Student: The target is a peptide-methionine (R)-S-oxide reductase from the DPANN group: MNWKKKLSTEQYHILREKGTELPFTGKYLYNKGKGKYICAACGAALFSSETKFDSACGWPSFFAAEGNVELKKDTNQGMHRIEVLCKKCGGHLGHVFDDGPKPTGKRFCINSLSLDFKKEKT

The starting design is a 78-residue minibinder: SWEEMLREFRQGIQSVRQMARRGEYRSALRLARRVARGLRKAIKQLKRQRGYDRNVLRELERMLREIERLVRELERKQ

The two are predicted to dock like this:
Amino acid sequence: MNWKKKLSTEQYHILREKGTELPFTGKYLYNKGKGKYICAACGAALFSSETKFDSACGWPSFFAAEGNVELKKDTNQGMHRIEVLCKKCGGHLGHVFDDGPKPTGKRFCINSLSLDFKKEKT
Amino acid sequence: SWEEMLREFRQGIQSVRQMARRGEYRSALRLARRVARGLRKAIKQLKRQRGYDRNVLRELERMLREIERLVRELERKQ
């Protein structure tokens, strides 16, 4: 797949070059719609709107993932974080932390640019 | 955390300056405008919190002034 052809420059920077979108700029930060968040590159289902919560940070936050994520240790720039990747295409999504709410205690902090949203039909 | 968000804004400003030094003025301006927009939204969100940290606000406002100056400088180079 030619990701530079499929993805916008900004999406490519996030998904393929491990960038982080600027805080408070993502289109899904305050999205309250019901549905599924899919990988913007390959379409894999990554997060459900049912696990989305307001963490008061500048990126979309989820307390649980669907089965299509992979976790990887990230020590970039001396920081000790756990990277979240799309398991299907390897795209960079963001990071996960242990300061999240019940039931999981996890906070998946995810770039809007890594996601598309499939709204649930009502 | 606000500390992580401040770090990302500082990185954004540094990236704008690096692009400008390389003569990449169009890209620098586009990024600078995104940084400014993010900072304005961050200030608005911070002020909605009761008892917000004034040091964080001061730093956000300092960065906003800095990036707004860069935007004006870069616009003159277009």
């Amino acid at each position: 797949m030619n990701w530079k052809k499929k993805l916008s420059t900004e999406q490519y920077h996030i998904l393929r070059e491990k960038g982080t979108e600027l805080p408070f700029t993502g289109k899904y930060l305050y999205n309250k719609g019901k549905g599924k968040y899919i990988c913007a590159a390959c379409g894999a289902a990554l997060f459900s709107s049912e696990t989305k919560f307001d963490s008061a940070c500048g990126w979309p936050s989820f307390f649980a993932a669907e089965g299509n994520v992979e976790l990887k240790k990230d020590t970039n720039q001396g920081m000790h974080r756990i990277e979240v990747l799309c398991k299907k295409c390897g795209g960079h999504l963001g990071h996960v932390f242990d300061d999240g709410p019940k039931p999981t205690g996890k906070r998946f902090c995810i770039n809007s640019l890594s996601l598309d949203f499939k709204k649930e039909k009502t | 955390s606000w500390e992580e968000m401040l770090r990302e804004f500082r990185q954004g400003i540094q990236s704008v300056r690096q692009m400008a030094r390389r003569g990449e003025y169009r890209s620098a301006l586009r990024l600078a405008r995104r940084v400014a927009r993010g900072l304005r939204k961050a200030i608005k969100q911070l002020k909605r919190q009761r008892g917000y940290d004034r040091n964080v606000l001061r730093e956000l406002e300092r960065m906003l002034r800095e990036i707004e100056r860069l935007v004006r400088e870069l616009e003159r180079k277009q």

Where do they meet?

Tutor: The binder's first two helices lie against target loops, mainly the stretch from Thr20 to Thr25, which includes the hydrophobic Leu22, Pro23 and Phe24, and the nearby Cys57 and Trp59. The target's Glu10, Met79 and Arg81 also border the binder. All structures and binding effects here come from computation rather than measurement.

Student: Each round builds on the best design so far, the baseline. What happens with glutamate 8 to valine, in the binder's first helix?

Tutor: Glu8 lies against the target's Thr20, Pro23 and Trp59. The mutation is predicted to be beneficial and enters the baseline. Val8 keeps those contacts and adds target Leu22, while binder Gln45 gains a hydrogen bond to target Tyr30. A compact nonpolar side chain probably suits this largely hydrophobic patch better than a charge does.

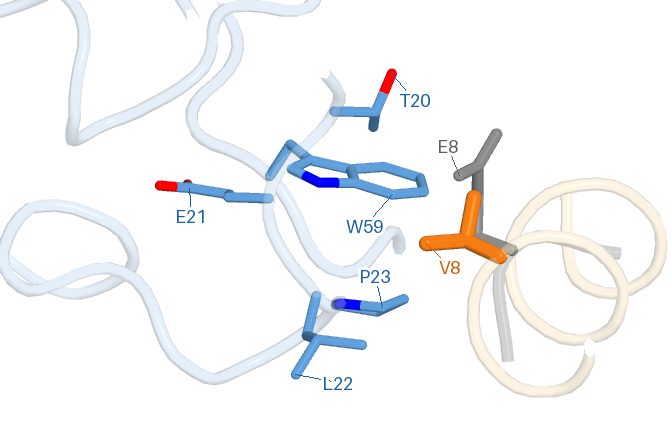
Glutamate 8 to valine, with the old side chain gray, the new one orange, and target Thr20, Leu22, Pro23 and Trp59 blue. Here and below, any dashes link polar atoms that lie close in one sampled model; the text follows the consensus of the predictions, so the two can differ.

Student: Its neighbor Phe9 touches target Pro23. What about phenylalanine 9 to valine?

Tutor: Predicted affinity is much lower, so Phe9 stays. The variant cannot be placed reliably on the target, leaving no new contacts to interpret. The ring may fill space that valine cannot.

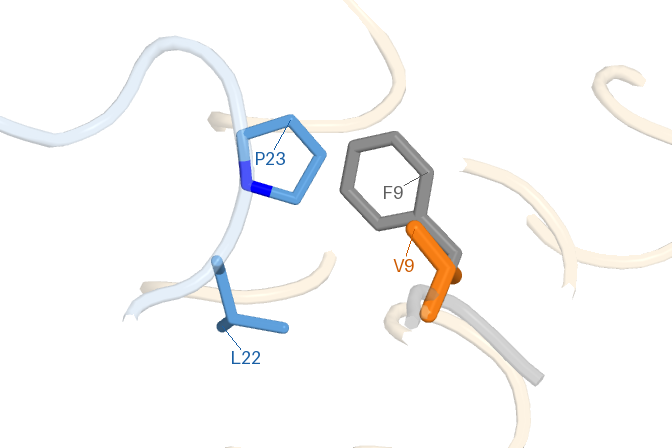
Phenylalanine 9 to valine, beside target Leu22 and Pro23.

Student: In the second helix, Gly38 just grazes the target's Pro23, Phe24 and Thr25. How does glycine 38 to tryptophan fare?

Tutor: It is predicted to be very harmful and is dropped. Again, no dependable arrangement of the complex emerges. Glycine probably lets the helix approach the target loop closely, leaving too little room for an indole ring.

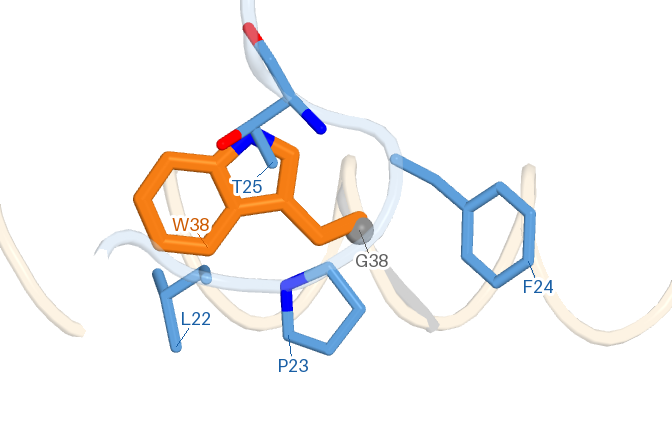
Glycine 38 to tryptophan, laid onto the earlier design's pose, with target Leu22, Pro23, Phe24 and Thr25.

Student: What about glycine 12 to tyrosine together with glutamine 49 to glutamate?

Tutor: Gly12, in the first helix, has no consistent target contact, and Gln49, in a loop, only brushes target Ala56. The pair is predicted to be helpful, and both are kept. Tyr12 hydrogen bonds to the backbone of target Thr20 and rests against Glu21 and Leu22, while Glu49 remains marginal. Binder Phe9 picks up target Leu22 as Val8 loses it; binder Arg7 leaves target Met79, and Gln45 loses its hydrogen bond. The contacts point toward the tyrosine, but this round does not separate the mutations.

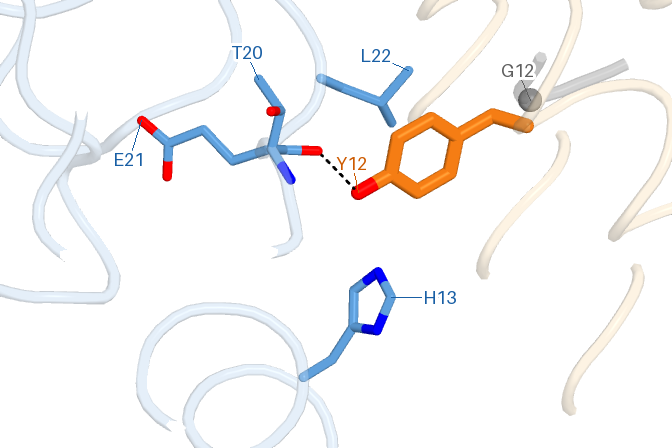
Glycine 12 to tyrosine, among target His13, Thr20, Glu21 and Leu22.

Student: Val35, in the second helix, sits against target Leu22. What does valine 35 to alanine do?

Tutor: Predicted affinity is higher, so Ala35 joins the baseline. It still touches Leu22, while binder Arg34 now reaches target Leu22 and Thr25, and binder Glu4 meets target Trp59. The smaller side chain may let the helices settle closer to the loops.

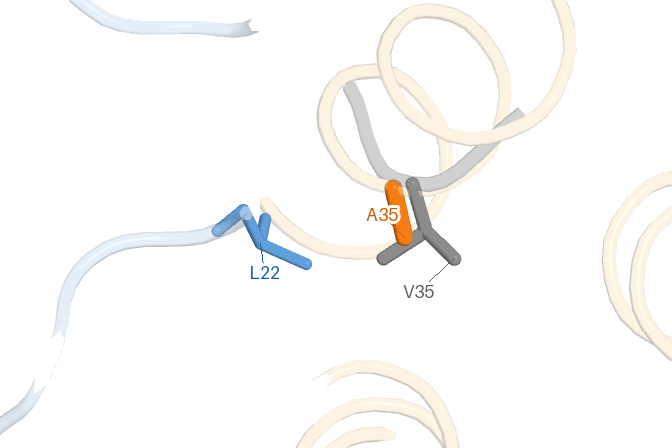
Valine 35 to alanine, next to target Leu22.

Student: And methionine 5 to serine with alanine 42 to methionine?

Tutor: Met5, in the first helix, spans the target's Pro23, Phe24, Cys57 and Trp59, and Ala42, in the second, touches Phe24. This combination is predicted to be strongly deleterious, and neither is kept. Ser5 retains only Pro23, Met42 still meets Phe24, and binder Arg34 loses target Thr25. Serine may be too short, or methionine too bulky at 42; either could be responsible.

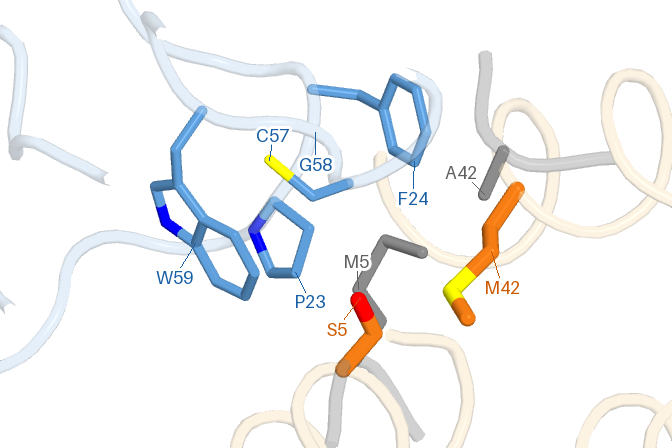
Methionine 5 to serine and alanine 42 to methionine, with target Pro23, Phe24, Cys57 and Trp59.

Student: Leu31, in the second helix, makes only glancing contact with target Leu22. What comes of leucine 31 to phenylalanine?

Tutor: Predicted affinity is far lower, and Leu31 remains. Phe31 merely skims target Glu10. Binder Arg7 regains target Met79, but Tyr12 loses its hydrogen bond and its contacts with target Thr20 and Glu21. The larger ring plausibly displaces the tyrosine, so a residue that hardly meets the target may still matter through its neighbors.

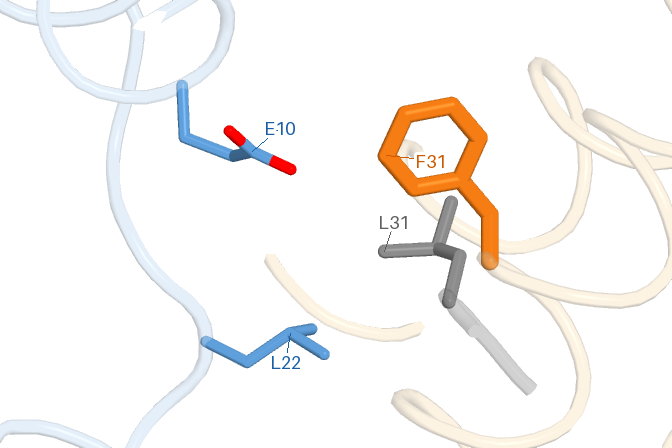
Leucine 31 to phenylalanine, with target Glu10 and Leu22.

Student: Further along that helix, Lys41 leans on target Phe24. What about lysine 41 to glycine?

Tutor: That is predicted to be neutral, so the baseline keeps lysine. Gly41 scarcely reaches Phe24, and binder Glu4 loses target Trp59, while binder Arg7 and Gln45 gain target Met79 and Ala56, respectively. Either the lysine contributes little or these shifts offset its loss.

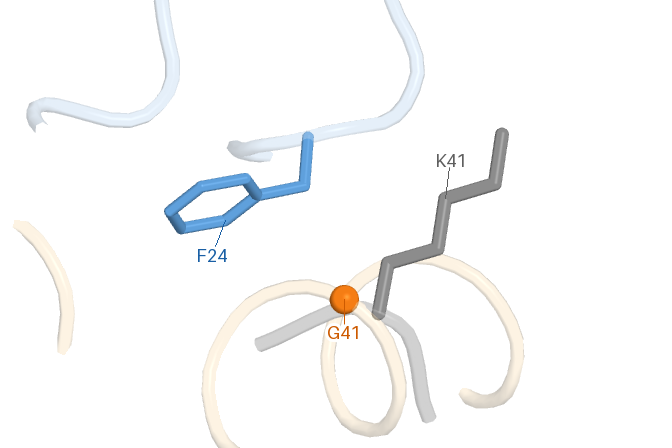
Lysine 41 to glycine, beside target Phe24.

Student: How about phenylalanine 9 to leucine with alanine 42 to serine?

Tutor: In the baseline, Phe9 covers target Leu22 and Pro23, and Ala42 touches target Phe24. The pair is predicted to be very harmful and is discarded. Leu9 holds only Pro23, Ser42 just brushes Pro23 and Phe24, and binder Tyr12 again loses its hydrogen bond and its hold on target Thr20 and Glu21. Phe9 may help position the tyrosine, though a polar serine beside hydrophobic residues could also be costly.

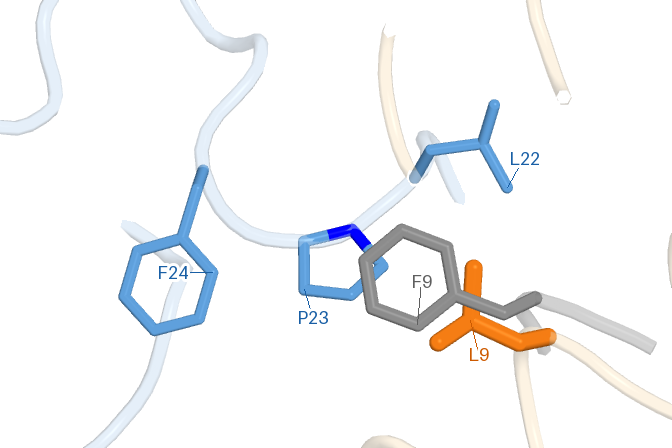
Phenylalanine 9 to leucine, with target Leu22, Pro23 and Phe24.

Student: Met5 still contacts the target's Pro23, Phe24, Cys57 and Trp59. What happens with methionine 5 to glutamine?

Tutor: The mutation is predicted to be beneficial and is carried forward. Gln5 gives up Phe24 but keeps Pro23 and Trp59, and it hydrogen bonds to the backbone of Cys57. Binder Arg7 gains target Met79, and binder Gln45 gains target Ala56. Glutamine has roughly methionine's reach, which serine lacks, so it can probably preserve much of the packing while delivering an amide to the backbone.

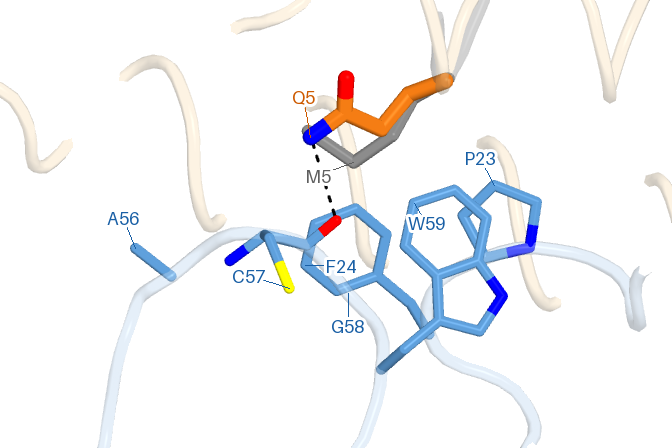
Methionine 5 to glutamine, among target Pro23, Phe24, Cys57 and Trp59.

Student: Arg7, in the first helix, touches target Met79 and lies near target Arg81, another positive charge. What does arginine 7 to isoleucine do?

Tutor: Predicted affinity is much lower, so arginine stays. Ile7 still touches Met79, binder Gln5 gains target Phe24, and binder Gln45 loses target Ala56. Removing a like charge might seem favorable, and these contacts do not explain the large drop.

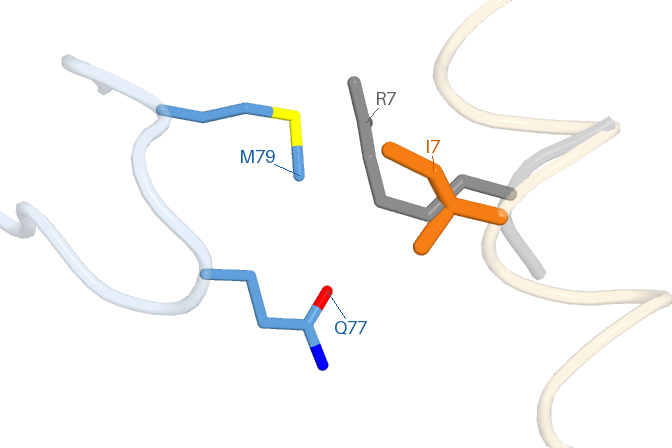
Arginine 7 to isoleucine, near target Gln77 and Met79.

Student: What about glutamate 4 to proline with alanine 42 to glycine?

Tutor: Glu4, early in the first helix, touches target Trp59 and forms a salt bridge with target Arg81; Ala42 rests on target Phe24. Together the mutations are predicted to be helpful, and both enter the baseline. Pro4 and Gly42 only graze Trp59 and Phe24, respectively, and the salt bridge is gone, so the contacts do not account for the gain. Helices generally tolerate proline best near their beginning, but neither mutation can be credited alone.

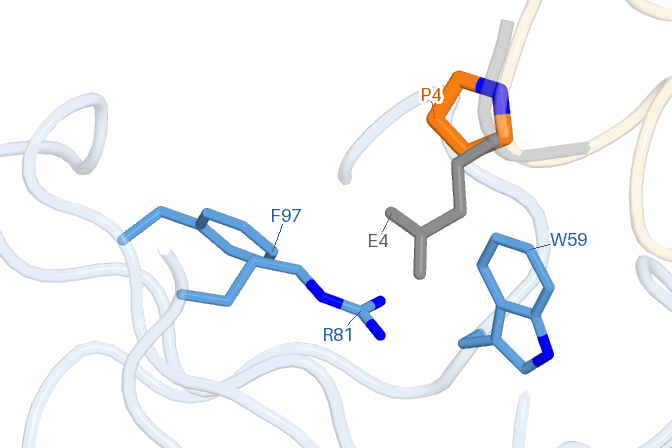
Glutamate 4 to proline, with target Trp59, Arg81 and Phe97.

Student: Tyr12 lies along target Thr20, Glu21 and Leu22, hydrogen bonding to the Thr20 backbone. How does tyrosine 12 to phenylalanine fare?

Tutor: It is predicted to be strongly deleterious, and tyrosine is retained. Phe12 touches only Leu22. Binder Ala35 loses that same leucine, although binder Arg34 gains a salt bridge with target Glu10. Since the mutation removes just a hydroxyl, the hydrogen bond very likely anchors the ring along the loop.

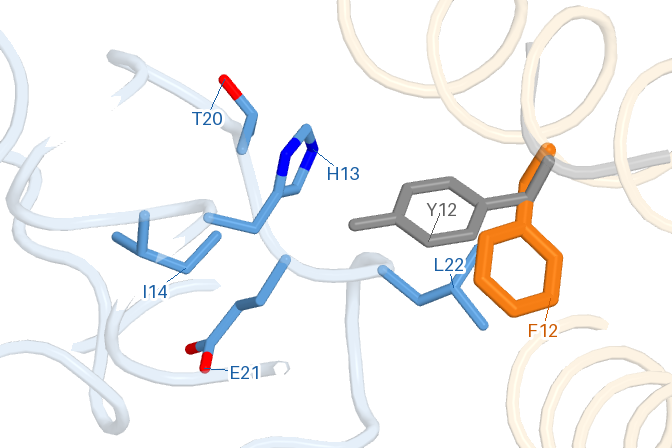
Tyrosine 12 to phenylalanine, with target Thr20, Glu21 and Leu22.

Student: Gln45, in the second helix, contacts target Phe24 and Ala56. And glutamine 45 to valine?

Tutor: It is predicted to be harmless but brings no gain, so Gln45 stays. Val45 keeps Phe24 and loses Ala56, suggesting that neither the amide nor the Ala56 contact is essential here.

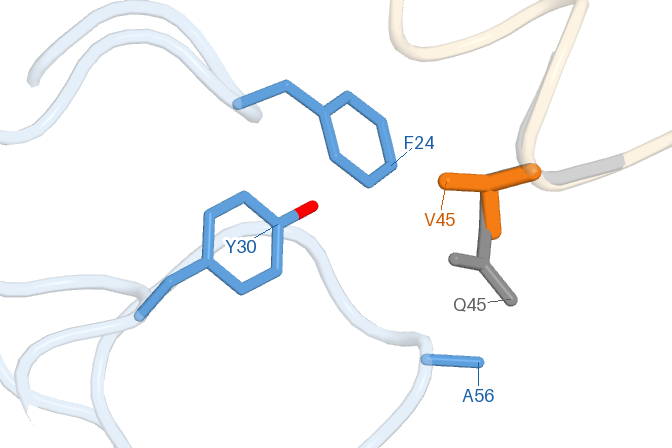
Glutamine 45 to valine, near target Phe24, Tyr30 and Ala56.

Student: What follows from tyrosine 12 to threonine with leucine 31 to aspartate?

Tutor: Tyr12 has its hydrogen bond and its contacts from target Thr20 to Leu22, while Leu31 skims Leu22. Predicted affinity is far lower, and the baseline stands. Thr12 reaches only Leu22, Asp31 makes no lasting target contact, and binder Val8 regains Leu22. Threonine's hydroxyl probably sits on too short a side chain to replace tyrosine's, and a charge at 31 may also disturb packing between the helices.

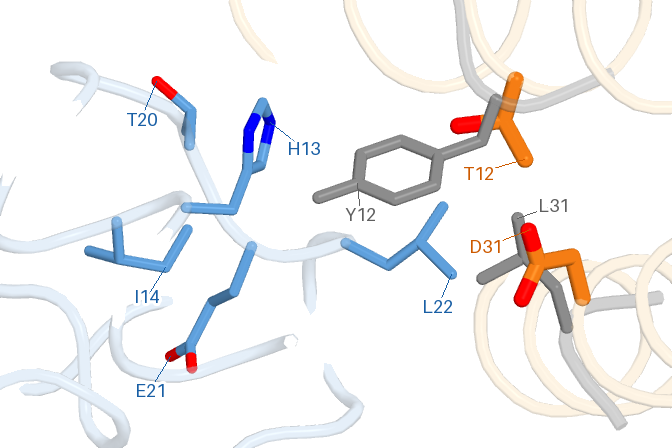
Tyrosine 12 to threonine and leucine 31 to aspartate, with target Thr20, Glu21 and Leu22.

Student: And phenylalanine 9 to alanine with glutamine 11 to asparagine?

Tutor: Phe9 sits on target Leu22 and Pro23, and Gln11, on the same helix, lightly touches target Gln77. This pair is predicted to be very harmful and is not adopted. Ala9 hardly reaches Leu22, Asn11 remains marginal at Gln77, and binder Tyr12 loses target Thr20 and Glu21, hydrogen bond included. That echoes the Leu9 variant and supports the idea that Phe9 braces Tyr12, though Asn11 may contribute.

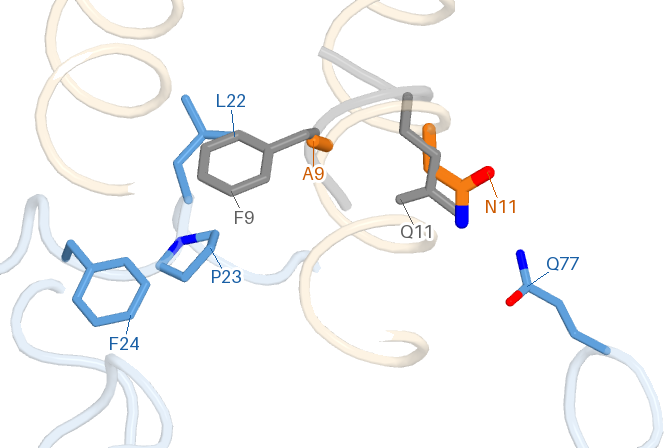
Phenylalanine 9 to alanine and glutamine 11 to asparagine, with target Leu22, Pro23, Phe24 and Gln77.

Student: What about phenylalanine 9 to tryptophan with glutamine 45 to lysine?

Tutor: The original residues touch target Leu22 and Pro23 from position 9, and target Phe24 and Ala56 from position 45. The combination is predicted to be strongly deleterious, so both are dropped. Trp9 keeps Pro23 but trades Leu22 for Phe24, while Lys45 has the same partners as glutamine. The larger ring may fit poorly, although the added charge cannot be ruled out.

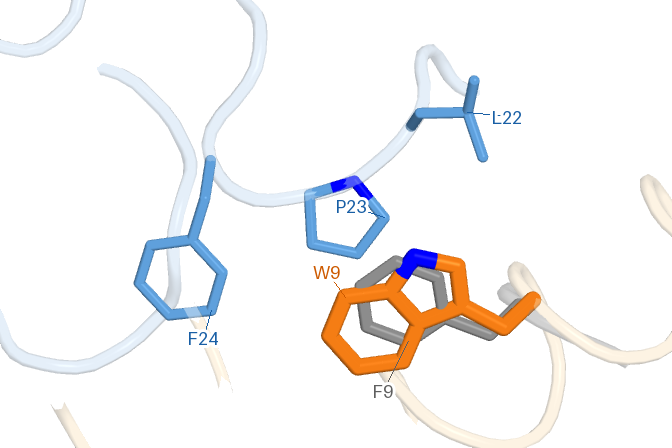
Phenylalanine 9 to tryptophan, beside target Leu22, Pro23 and Phe24.

Student: Arg7 still rests on target Met79, close to target Arg81. What does arginine 7 to proline do?

Tutor: Predicted affinity is lower, and Arg7 is kept. Pro7 has no stable target contact, although binder Pro4 now settles against target Trp59 and binder Arg34 hydrogen bonds to the backbone of target Thr25. Proline may strain the helix here, but isoleucine also fares badly while keeping Met79, so arginine itself seems to supply something the contacts do not reveal.

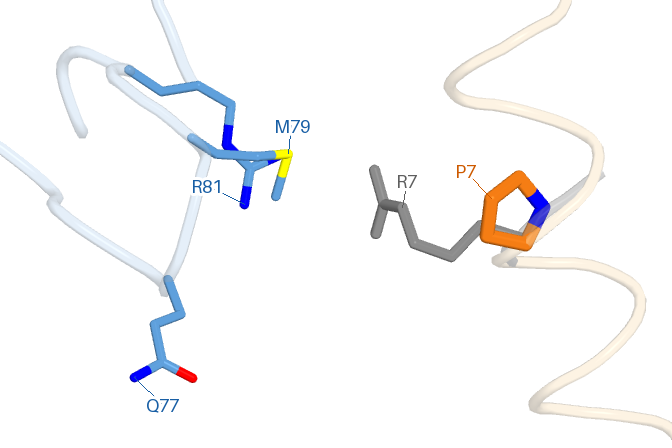
Arginine 7 to proline, near target Gln77, Met79 and Arg81.

Student: Which design comes out best overall?

Tutor: It carries Pro4, Gln5, Val8, Tyr12, Ala35, Gly42 and Glu49. Its predicted affinity is far higher than the starting design's, and its interface is modelled with confidence. Its sequence is: SWEPQLRVFRQYIQSVRQMARRGEYRSALRLARRAARGLRKGIKQLKRERGYDRNVLRELERMLREIERLVRELERKQ

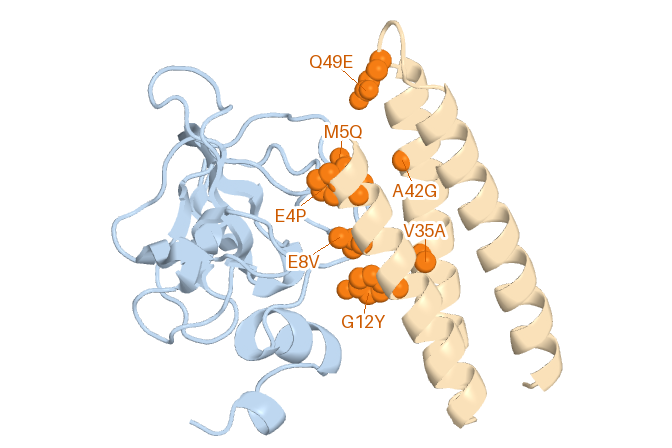
The whole final complex, with the target pale blue, the binder pale orange, and side chains that differ from the start as orange spheres.

Student: So what does this target want from a binder?

Tutor: The predictions favor close nonpolar packing around the target's Leu22, Pro23, Phe24 and Trp59, flanked by hydrogen bonds to its backbone. The binder's first helix carries most of this, with a long polar glutamine at 5 reaching target Cys57, a compact valine at 8, phenylalanine at 9, and tyrosine at 12 reaching target Thr20. On the second helix, they favor small residues facing the loop, alanine at 35 and glycine at 38. Glycine at 42 and proline at 4 are supported only as a pair, while positions 41 and 45 appear more forgiving.

The predictions argue against bulk at 38, removing the hydroxyl of Tyr12, or replacing Arg7 merely because a like charge is nearby. They also disfavor every variant that replaces Phe9 or Leu31, two hydrophobic residues that may hold the tyrosine in place.